Scientist: The target is an HTH arsR-type domain-containing protein, with this sequence: MDHGNLTLEVQAHLLRTLAHPARLYILQLLRSGEVCVCHIQAVLGERQAAISQHLMALRAANLVRTRKEGLRVYYRIAQPHLLEALDNLRPLAIGAAGANARRAPRLRLMPSRGRCTCPRCQPGPKASSP

The starting minibinder is: SSLKERGYRLFLREMKKMGKNLMNLSDDDFDRLKEAQRKFAEEEGEDAEEMVAKFEMFMFYIFADPKDPEKTFKEVFQ

Modelled complex:
């Protein structure tokens, strides 16, 4: 058995899953800890179907994990080495892109207008948390 | 049957009519699903904006964990 080919197929599948700017952006949002889906949607500004499809793909690939609490769904990174790999990929991607890398949009980590009621977006008292 | 059960059956019926599953829903499909719930709420004398908001949360829940969508629907709409 040539398990070198199996390794390449697994790597290709992972790369295919990650080959979406929105998915990379979601993973960057999760760097600081778990984030509710409403916050993710508010920051990306994408509609519900698009966000749900990206999150489902990331979850199916075991890159994120979910937790439900009340009427909220939280996502977190499931693979710690993932963020390290993405950090290492960044200078390669910048070098390959050349002049186009200088026009990359800045990351937003908070919504421009708060529609999310999660604790991260609504920094009020924490009386409803145990 | 309860309002919650009828709302869930409406969701299933609309999904079947569209021939879609969670893997291939578009934003237009979501708009259609939300509009069906809105009309259902109006026909039942319920708050349509609240019904649509709960339906949006239901959809986020089943994308996160699709194991028992009927139970999830009833929990969200309780």
């Amino acid at each position: 058995m040539d398990h070198g080919n199996l390794t390449l197929e697994v790597q290709a599948h992972l790369l295919r899953t990650l080959a979406h700017p929105a998915r990379l952006y979601i993973l960057q949002l999760l760097r600081s800890g778990e984030v509710c889906v409403c916050h993710i949607q508010a920051v990306l500004g994408e509609r519900q179907a698009a966000i749900s499809q990206h999150l489902m793909a990331l979850r199916a690939a075991n890159l994120v994990r979910t937790r439900k609490e009340g009427l909220r769904v939280y996502y977190r990174i499931a693979q710690p080495h993932l963020l390290e790999a993405l950090d290492n990929l960044r200078p390669l991607a910048i070098g390959a892109a050349g002049a186009n890398a200088r026009r990359a949009p800045r990351l937003r980590l908070m919504p421009s207008r708060g529609r999310c009621t999660c604790p991260r977006c609504q920094p009020g008292p924490k009386a409803s948390s145990p | 049957s309860s309002l919650k059960e009828r709302g869930y059956r409406l969701f299933l019926r609309e999904m079947k009519k569209m021939g879609k599953n969670l893997m291939n829903l578009s934003d237009d499909d979501f708009d259609r699903l939300k509009e069906a719930q809105r009309k259902f709420a109006e026909e039942e004398g319920e708050d349509a904006e609240e019904m649509v908001a709960k339906f949006e949360m239901f959809m986020f829940y089943i994308f996160a964990d699709p194991k028992d969508p009927e139970k999830t629907f009833k929990e969200v709409f309780q």

Colleague: Every structure and outcome here is predicted by computation rather than measured.

Scientist: What does p.Phe63Ser/p.Ala64Arg do in the binder's third helix?

Colleague: The starting design, our template, has no reliable placement on the target, so neither old residue has assignable contacts. The variant ranks lower. It trades an aromatic ring for a hydroxyl and adds a long, positive side chain, but those effects cannot be separated.

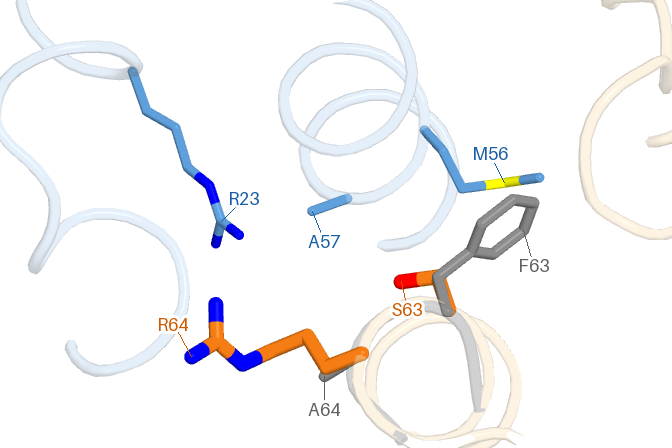
The changes p.Phe63Ser/p.Ala64Arg are overlaid, with old side chains gray, new ones orange, and target Arg23, Met56 and Ala57 blue. Dashes in these pictures mark polar contacts in a single prediction; some don't hold up in repeat predictions, and the text doesn't count them.

Scientist: And p.Phe60Val, in the same helix?

Colleague: That is predicted to be deleterious. Valine is smaller and less suited to helices, but with neither design reliably docked, I cannot point to a lost contact.

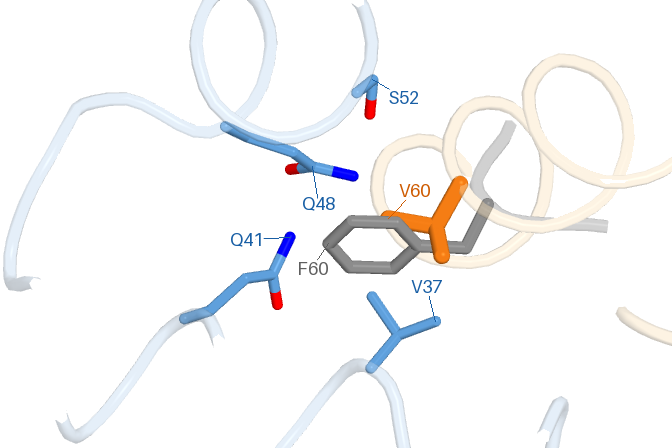
The change p.Phe60Val is shown with target Val37, Gln41, Gln48 and Ser52.

Scientist: What about p.Leu22Thr, in the loop after the first helix?

Colleague: Predicted affinity is lower. The side chain becomes shorter and more polar, though its partners are uncertain before and after.

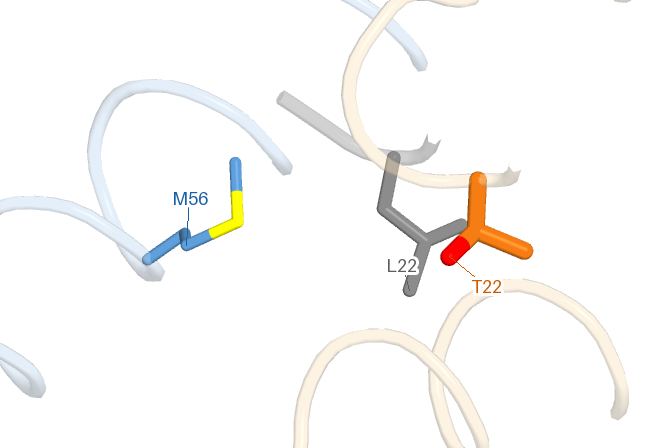
The change p.Leu22Thr appears beside target Met56.

Scientist: Suppose we combine p.Met59Phe/p.Asp65Lys, in the third helix and the following loop?

Colleague: Adding a ring and reversing a charge gives a variant that ranks lower. No dependable binding arrangement emerges to explain why.

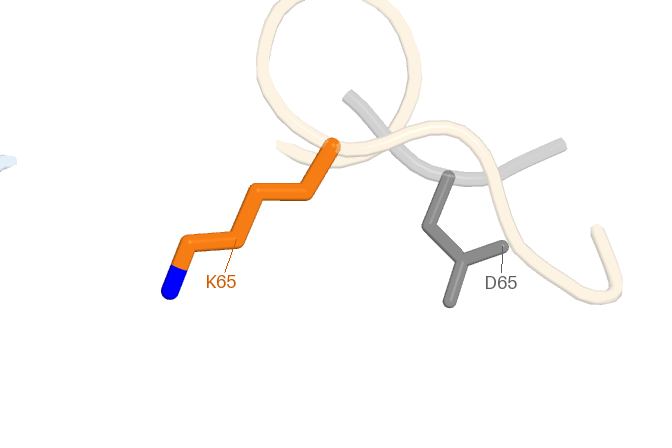
An overlay shows p.Asp65Lys, with no target residue near enough to draw.

Scientist: How does p.Glu56Ser/p.Phe60Asn fare?

Colleague: These third-helix changes are predicted to be deleterious together. Both introduce smaller, uncharged polar groups, and the binder's placement stays unresolved.

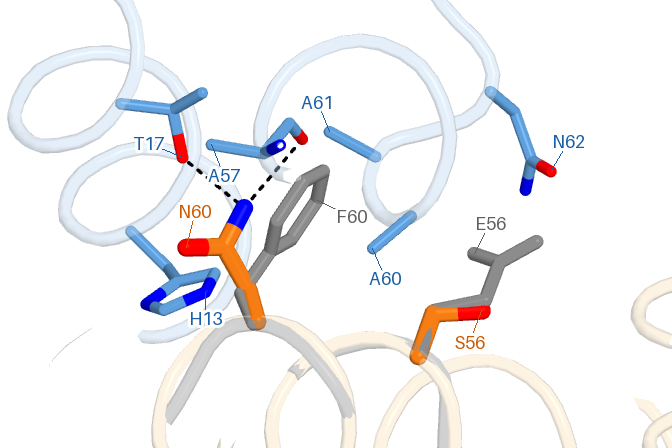
An overlay shows p.Glu56Ser/p.Phe60Asn near target His13, Thr17, Ala57 and Asn62.

Scientist: What happens with p.Asp27Ala, in the second helix?

Colleague: It ranks below the template. Alanine lacks aspartate's charge and side-chain hydrogen bonding, but neither model is certain enough to identify a broken bond.

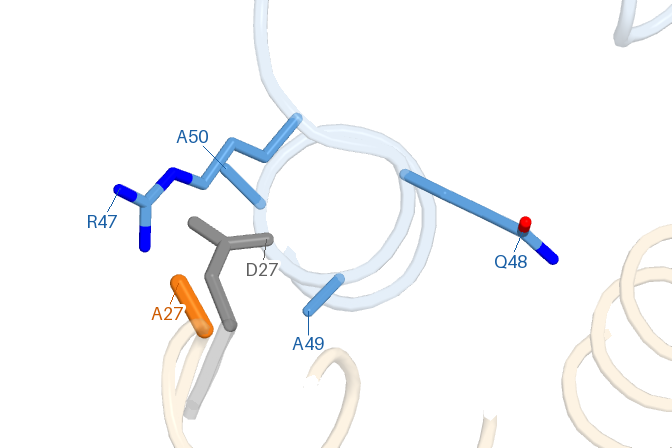
The change p.Asp27Ala is shown with target Arg47, Gln48, Ala49 and Ala50.

Scientist: Back in the loop, what about p.Leu22Ala?

Colleague: Predicted affinity is lower, and the docking remains uncertain. Since threonine also ranks lower, leucine's hydrophobic bulk may matter here, possibly within the binder itself.

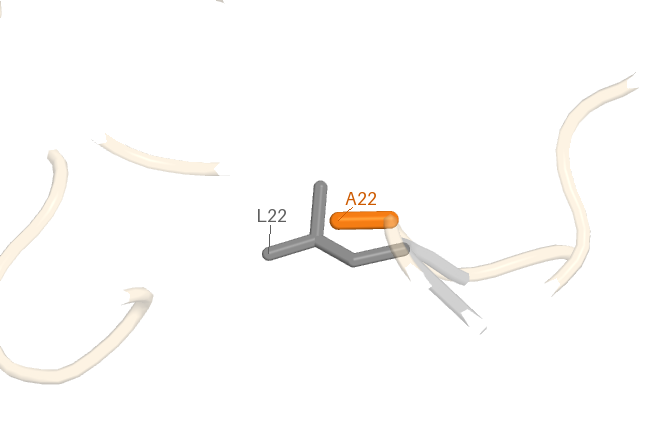
An overlay shows p.Leu22Ala without nearby target residues.

Scientist: And p.Ala64Trp, which puts a large ring on the third helix?

Colleague: The variant ranks lower. Tryptophan needs much more room than alanine, although no trustworthy contacts establish a clash.

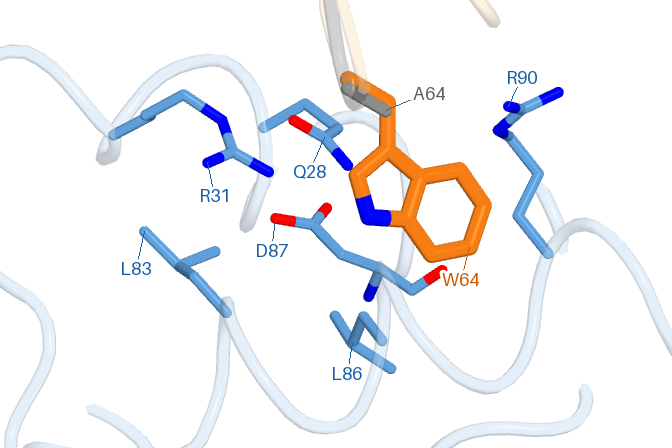
An overlay shows p.Ala64Trp near target Gln28, Arg31, Leu83 and Arg90.

Scientist: What does p.Phe30Leu/p.Phe60Val do across the second and third helices?

Colleague: Replacing both rings with smaller hydrophobic groups is predicted to be deleterious. The placement is still unclear, and because p.Phe60Val alone ranks lower, I cannot blame Leu30.

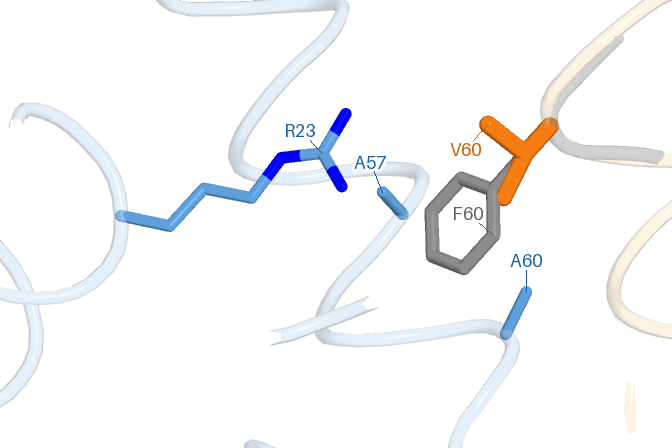
An overlay shows p.Phe60Val with target Arg23, Ala57 and Ala60.

Scientist: How about a flexible, charged side chain, with p.Ala64Lys?

Colleague: Predicted affinity is lower, with no credible contacts to interpret. Arginine, tryptophan and lysine are all larger than alanine, so size is a possible common factor.

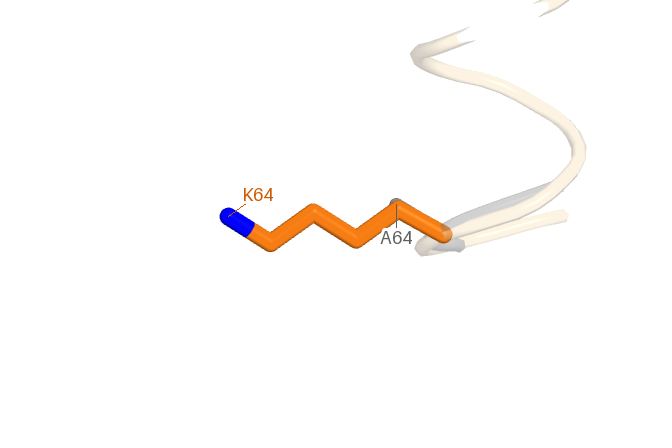
An overlay shows p.Ala64Lys, with no target residue in drawing range.

Scientist: And p.Leu25Phe/p.Ala64Tyr, adding rings to the first loop and third helix?

Colleague: This ranks lower and leaves the docking unsettled. It fits a preference for a small residue at binder position 64, though the loop change could also contribute.

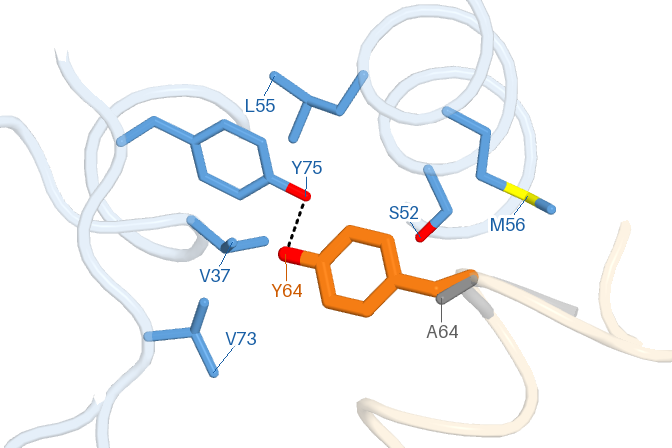
An overlay shows p.Ala64Tyr among target Val37, Met56, Val73 and Tyr75.

Scientist: What comes of p.Asp27Glu/p.Phe30Arg in the second helix?

Colleague: The pair is predicted to be deleterious. It lengthens an acidic side chain and replaces a hydrophobic ring with a positive charge, but the models offer no firm explanation. The starting design remains the template.

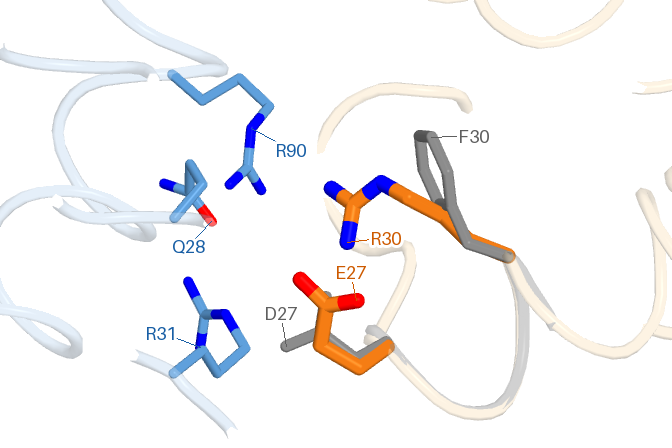
An overlay shows p.Asp27Glu/p.Phe30Arg with target Gln28, Arg31 and Arg90.

Scientist: What about p.Lys4Arg/p.Tyr61Leu, in the first and third helices?

Colleague: Neither old residue has assignable partners. The variant ranks higher and becomes the template, now with a defined position on the target. Binder Leu61 rests against target Lys68, Leu71 and Val73, while binder Arg4 makes no consistent target contact. Leucine plausibly suits this patch of hydrophobic side chains and lysine's hydrocarbon stem, but neither change is tested alone.

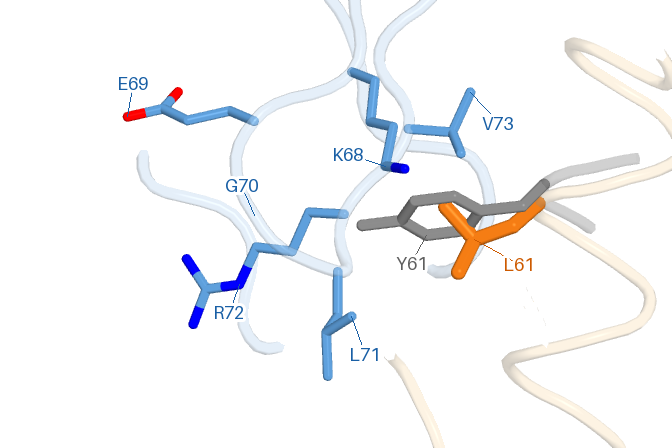
The change p.Tyr61Leu is shown with target Lys68, Leu71, Val73 and their neighbors.

Scientist: On that template, what does p.Asp28Lys/p.Glu75Asp do?

Colleague: Asp28, in the binder's second helix, only grazes target Arg47. Glu75, in its fourth, forms a salt bridge with target Lys68 and lies against Leu71. Predicted affinity is much lower, and the defined placement is lost. Aspartate may be too short for the bridge, and the new lysine may repel target Arg47.

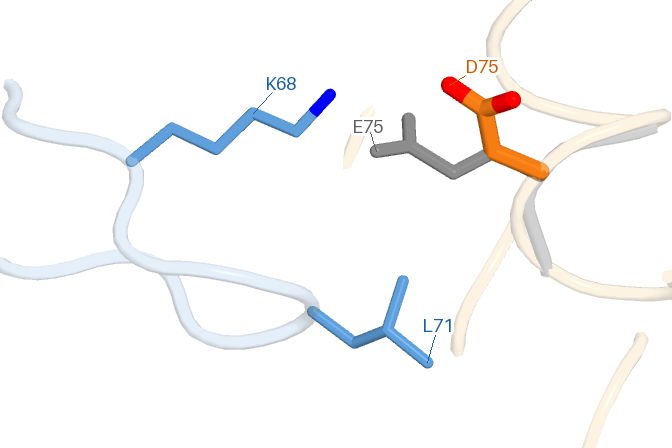
An overlay shows p.Glu75Asp with target Lys68 and Leu71.

Scientist: And p.Ser26Lys/p.Asp31Glu?

Colleague: The binder's loop residue Ser26 brushes target Ala49, and its second-helix Asp31 makes a salt bridge with target Arg47. The modelled interface deteriorates sharply, leaving no reliable docking. Glutamate keeps the charge but may misplace it, or the added lysine may be unwelcome near that arginine.

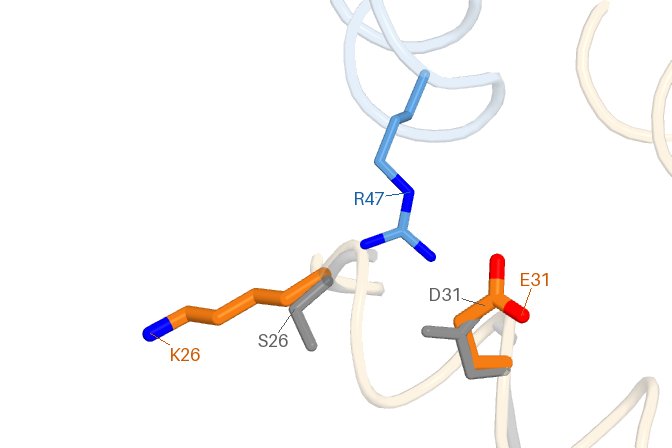
An overlay shows p.Ser26Lys/p.Asp31Glu with target Arg47.

Scientist: How does p.Leu61Ala/p.Phe63Leu compare?

Colleague: Binder Leu61 covers target Lys68, Leu71 and Val73. Binder Phe63 sits against target Ser52 and Met56, with a backbone hydrogen bond to Arg59. The variant ranks far lower and cannot be placed with confidence. Shrinking both side chains probably removes important packing, though their shares are unknown.

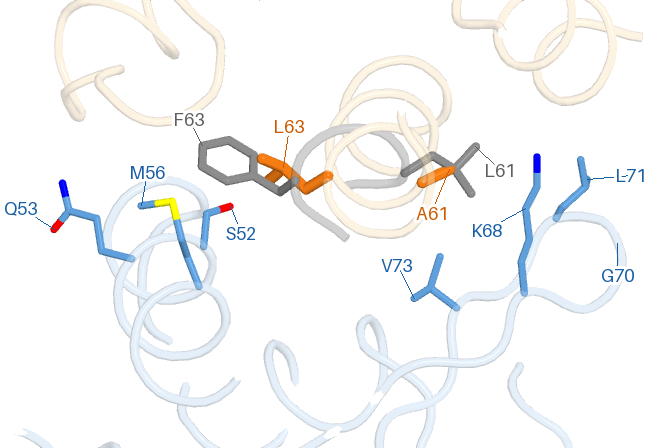
The changes p.Leu61Ala/p.Phe63Leu appear with target Ser52, Met56, Lys68, Leu71 and Val73.

Scientist: What about p.Ala64Leu?

Colleague: Binder Ala64 nestles against target Val73 and makes a backbone hydrogen bond to Arg59. The change is predicted to be strongly deleterious, and the docking becomes uncertain. Every larger residue tried here occurs in a lower-ranking variant, suggesting that alanine lets the helix approach closely.

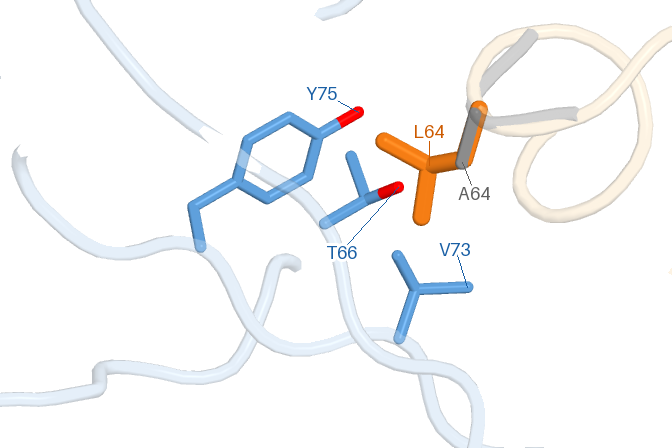
An overlay shows p.Ala64Leu with target Thr66, Val73 and Tyr75.

Scientist: What happens with p.Phe30Met/p.Lys71Ala?

Colleague: Binder Phe30 leans on target Gln48, while Lys71, in the binder's fourth helix, has no persistent target contact. The modelled interface improves greatly, making this the template. Binder Met30 touches both Gln48 and Ala49 of the target. Elsewhere, binder Leu22 gains a backbone hydrogen bond to target Gln53, and binder Asp27 hydrogen-bonds to the target's Gln48 backbone and meets Ala49. Flexible methionine may let this region settle closer, but a contribution from Ala71 cannot be excluded.

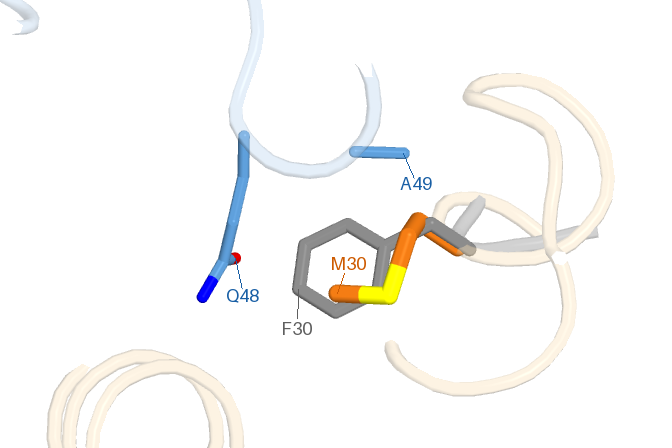
The change p.Phe30Met is shown with target Gln48 and Ala49.

Scientist: And p.Phe60Asp?

Colleague: Binder Phe60 lies against target Val37 and Gln48. The change is predicted to be beneficial and is kept. Asp60 still touches Val37 and now hydrogen-bonds to Gln48, although binder Met30 loses its contact with target Ala49. The carboxylate plausibly suits glutamine's amide. Smaller size alone seems insufficient, since valine ranks lower here, as does asparagine alongside p.Glu56Ser, though both comparisons use the starting template.

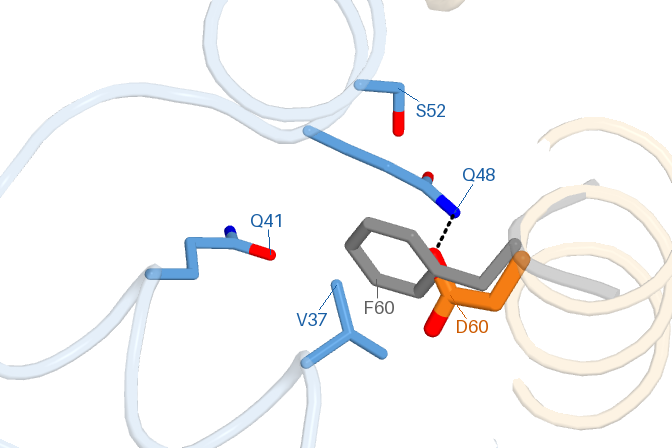
The change p.Phe60Asp is shown with target Val37, Gln41, Gln48 and Ser52.

Scientist: Which design is best overall?

Colleague: The one carrying p.Lys4Arg/p.Phe30Met/p.Phe60Asp/p.Tyr61Leu/p.Lys71Ala. It ranks far higher than the start and has a confidently predicted interface. Its sequence is: SSLRERGYRLFLREMKKMGKNLMNLSDDDMDRLKEAQRKFAEEEGEDAEEMVAKFEMFMDLIFADPKDPEATFKEVFQ

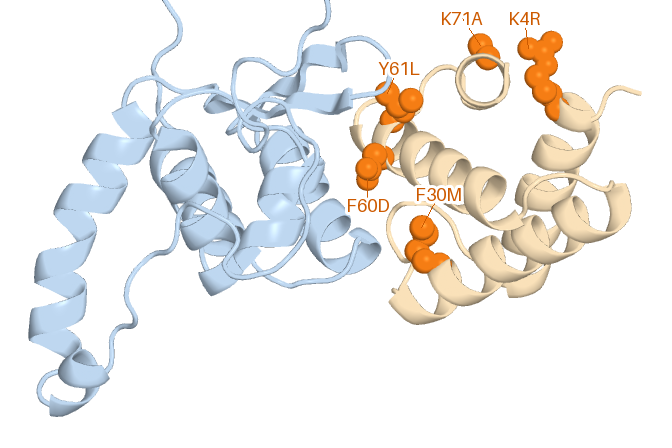
The whole final complex shows the target in pale blue and the binder in pale orange, with side chains that differ from the start as orange spheres.

Scientist: So what does this target want from a binder?

Colleague: The predictions favor closely fitted hydrophobic packing along the binder's third helix. Leu61 covers target Lys68, Leu71 and Val73, with binder Met57 also against Leu71. The binder's aromatic Phe63 meets target Ser52 and Met56, and its small Ala64 fits against target Thr66 and Val73 while making a backbone hydrogen bond to Arg59.

Around that packing, they favor acidic side chains of suitable reach. Binder Asp31 pairs with target Arg47, binder Glu75 with target Lys68, and binder Asp60 hydrogen-bonds to target Gln48. Binder Asp27 hydrogen-bonds to the target backbone at Gln48, Ala49 and Ala50. Nearby, the binder's flexible Met30 rests on target Gln48, and its Leu22 and Leu25 make backbone hydrogen bonds to target Gln53.

The predictions argue against enlarging binder Ala64, shrinking Leu22 or removing the Asp27 carboxylate. They also disfavor trimming binder Leu61 and Phe63 together, and altering the length of a salt-bridging acid while adding lysine near target Arg47, although those warnings rest on paired changes.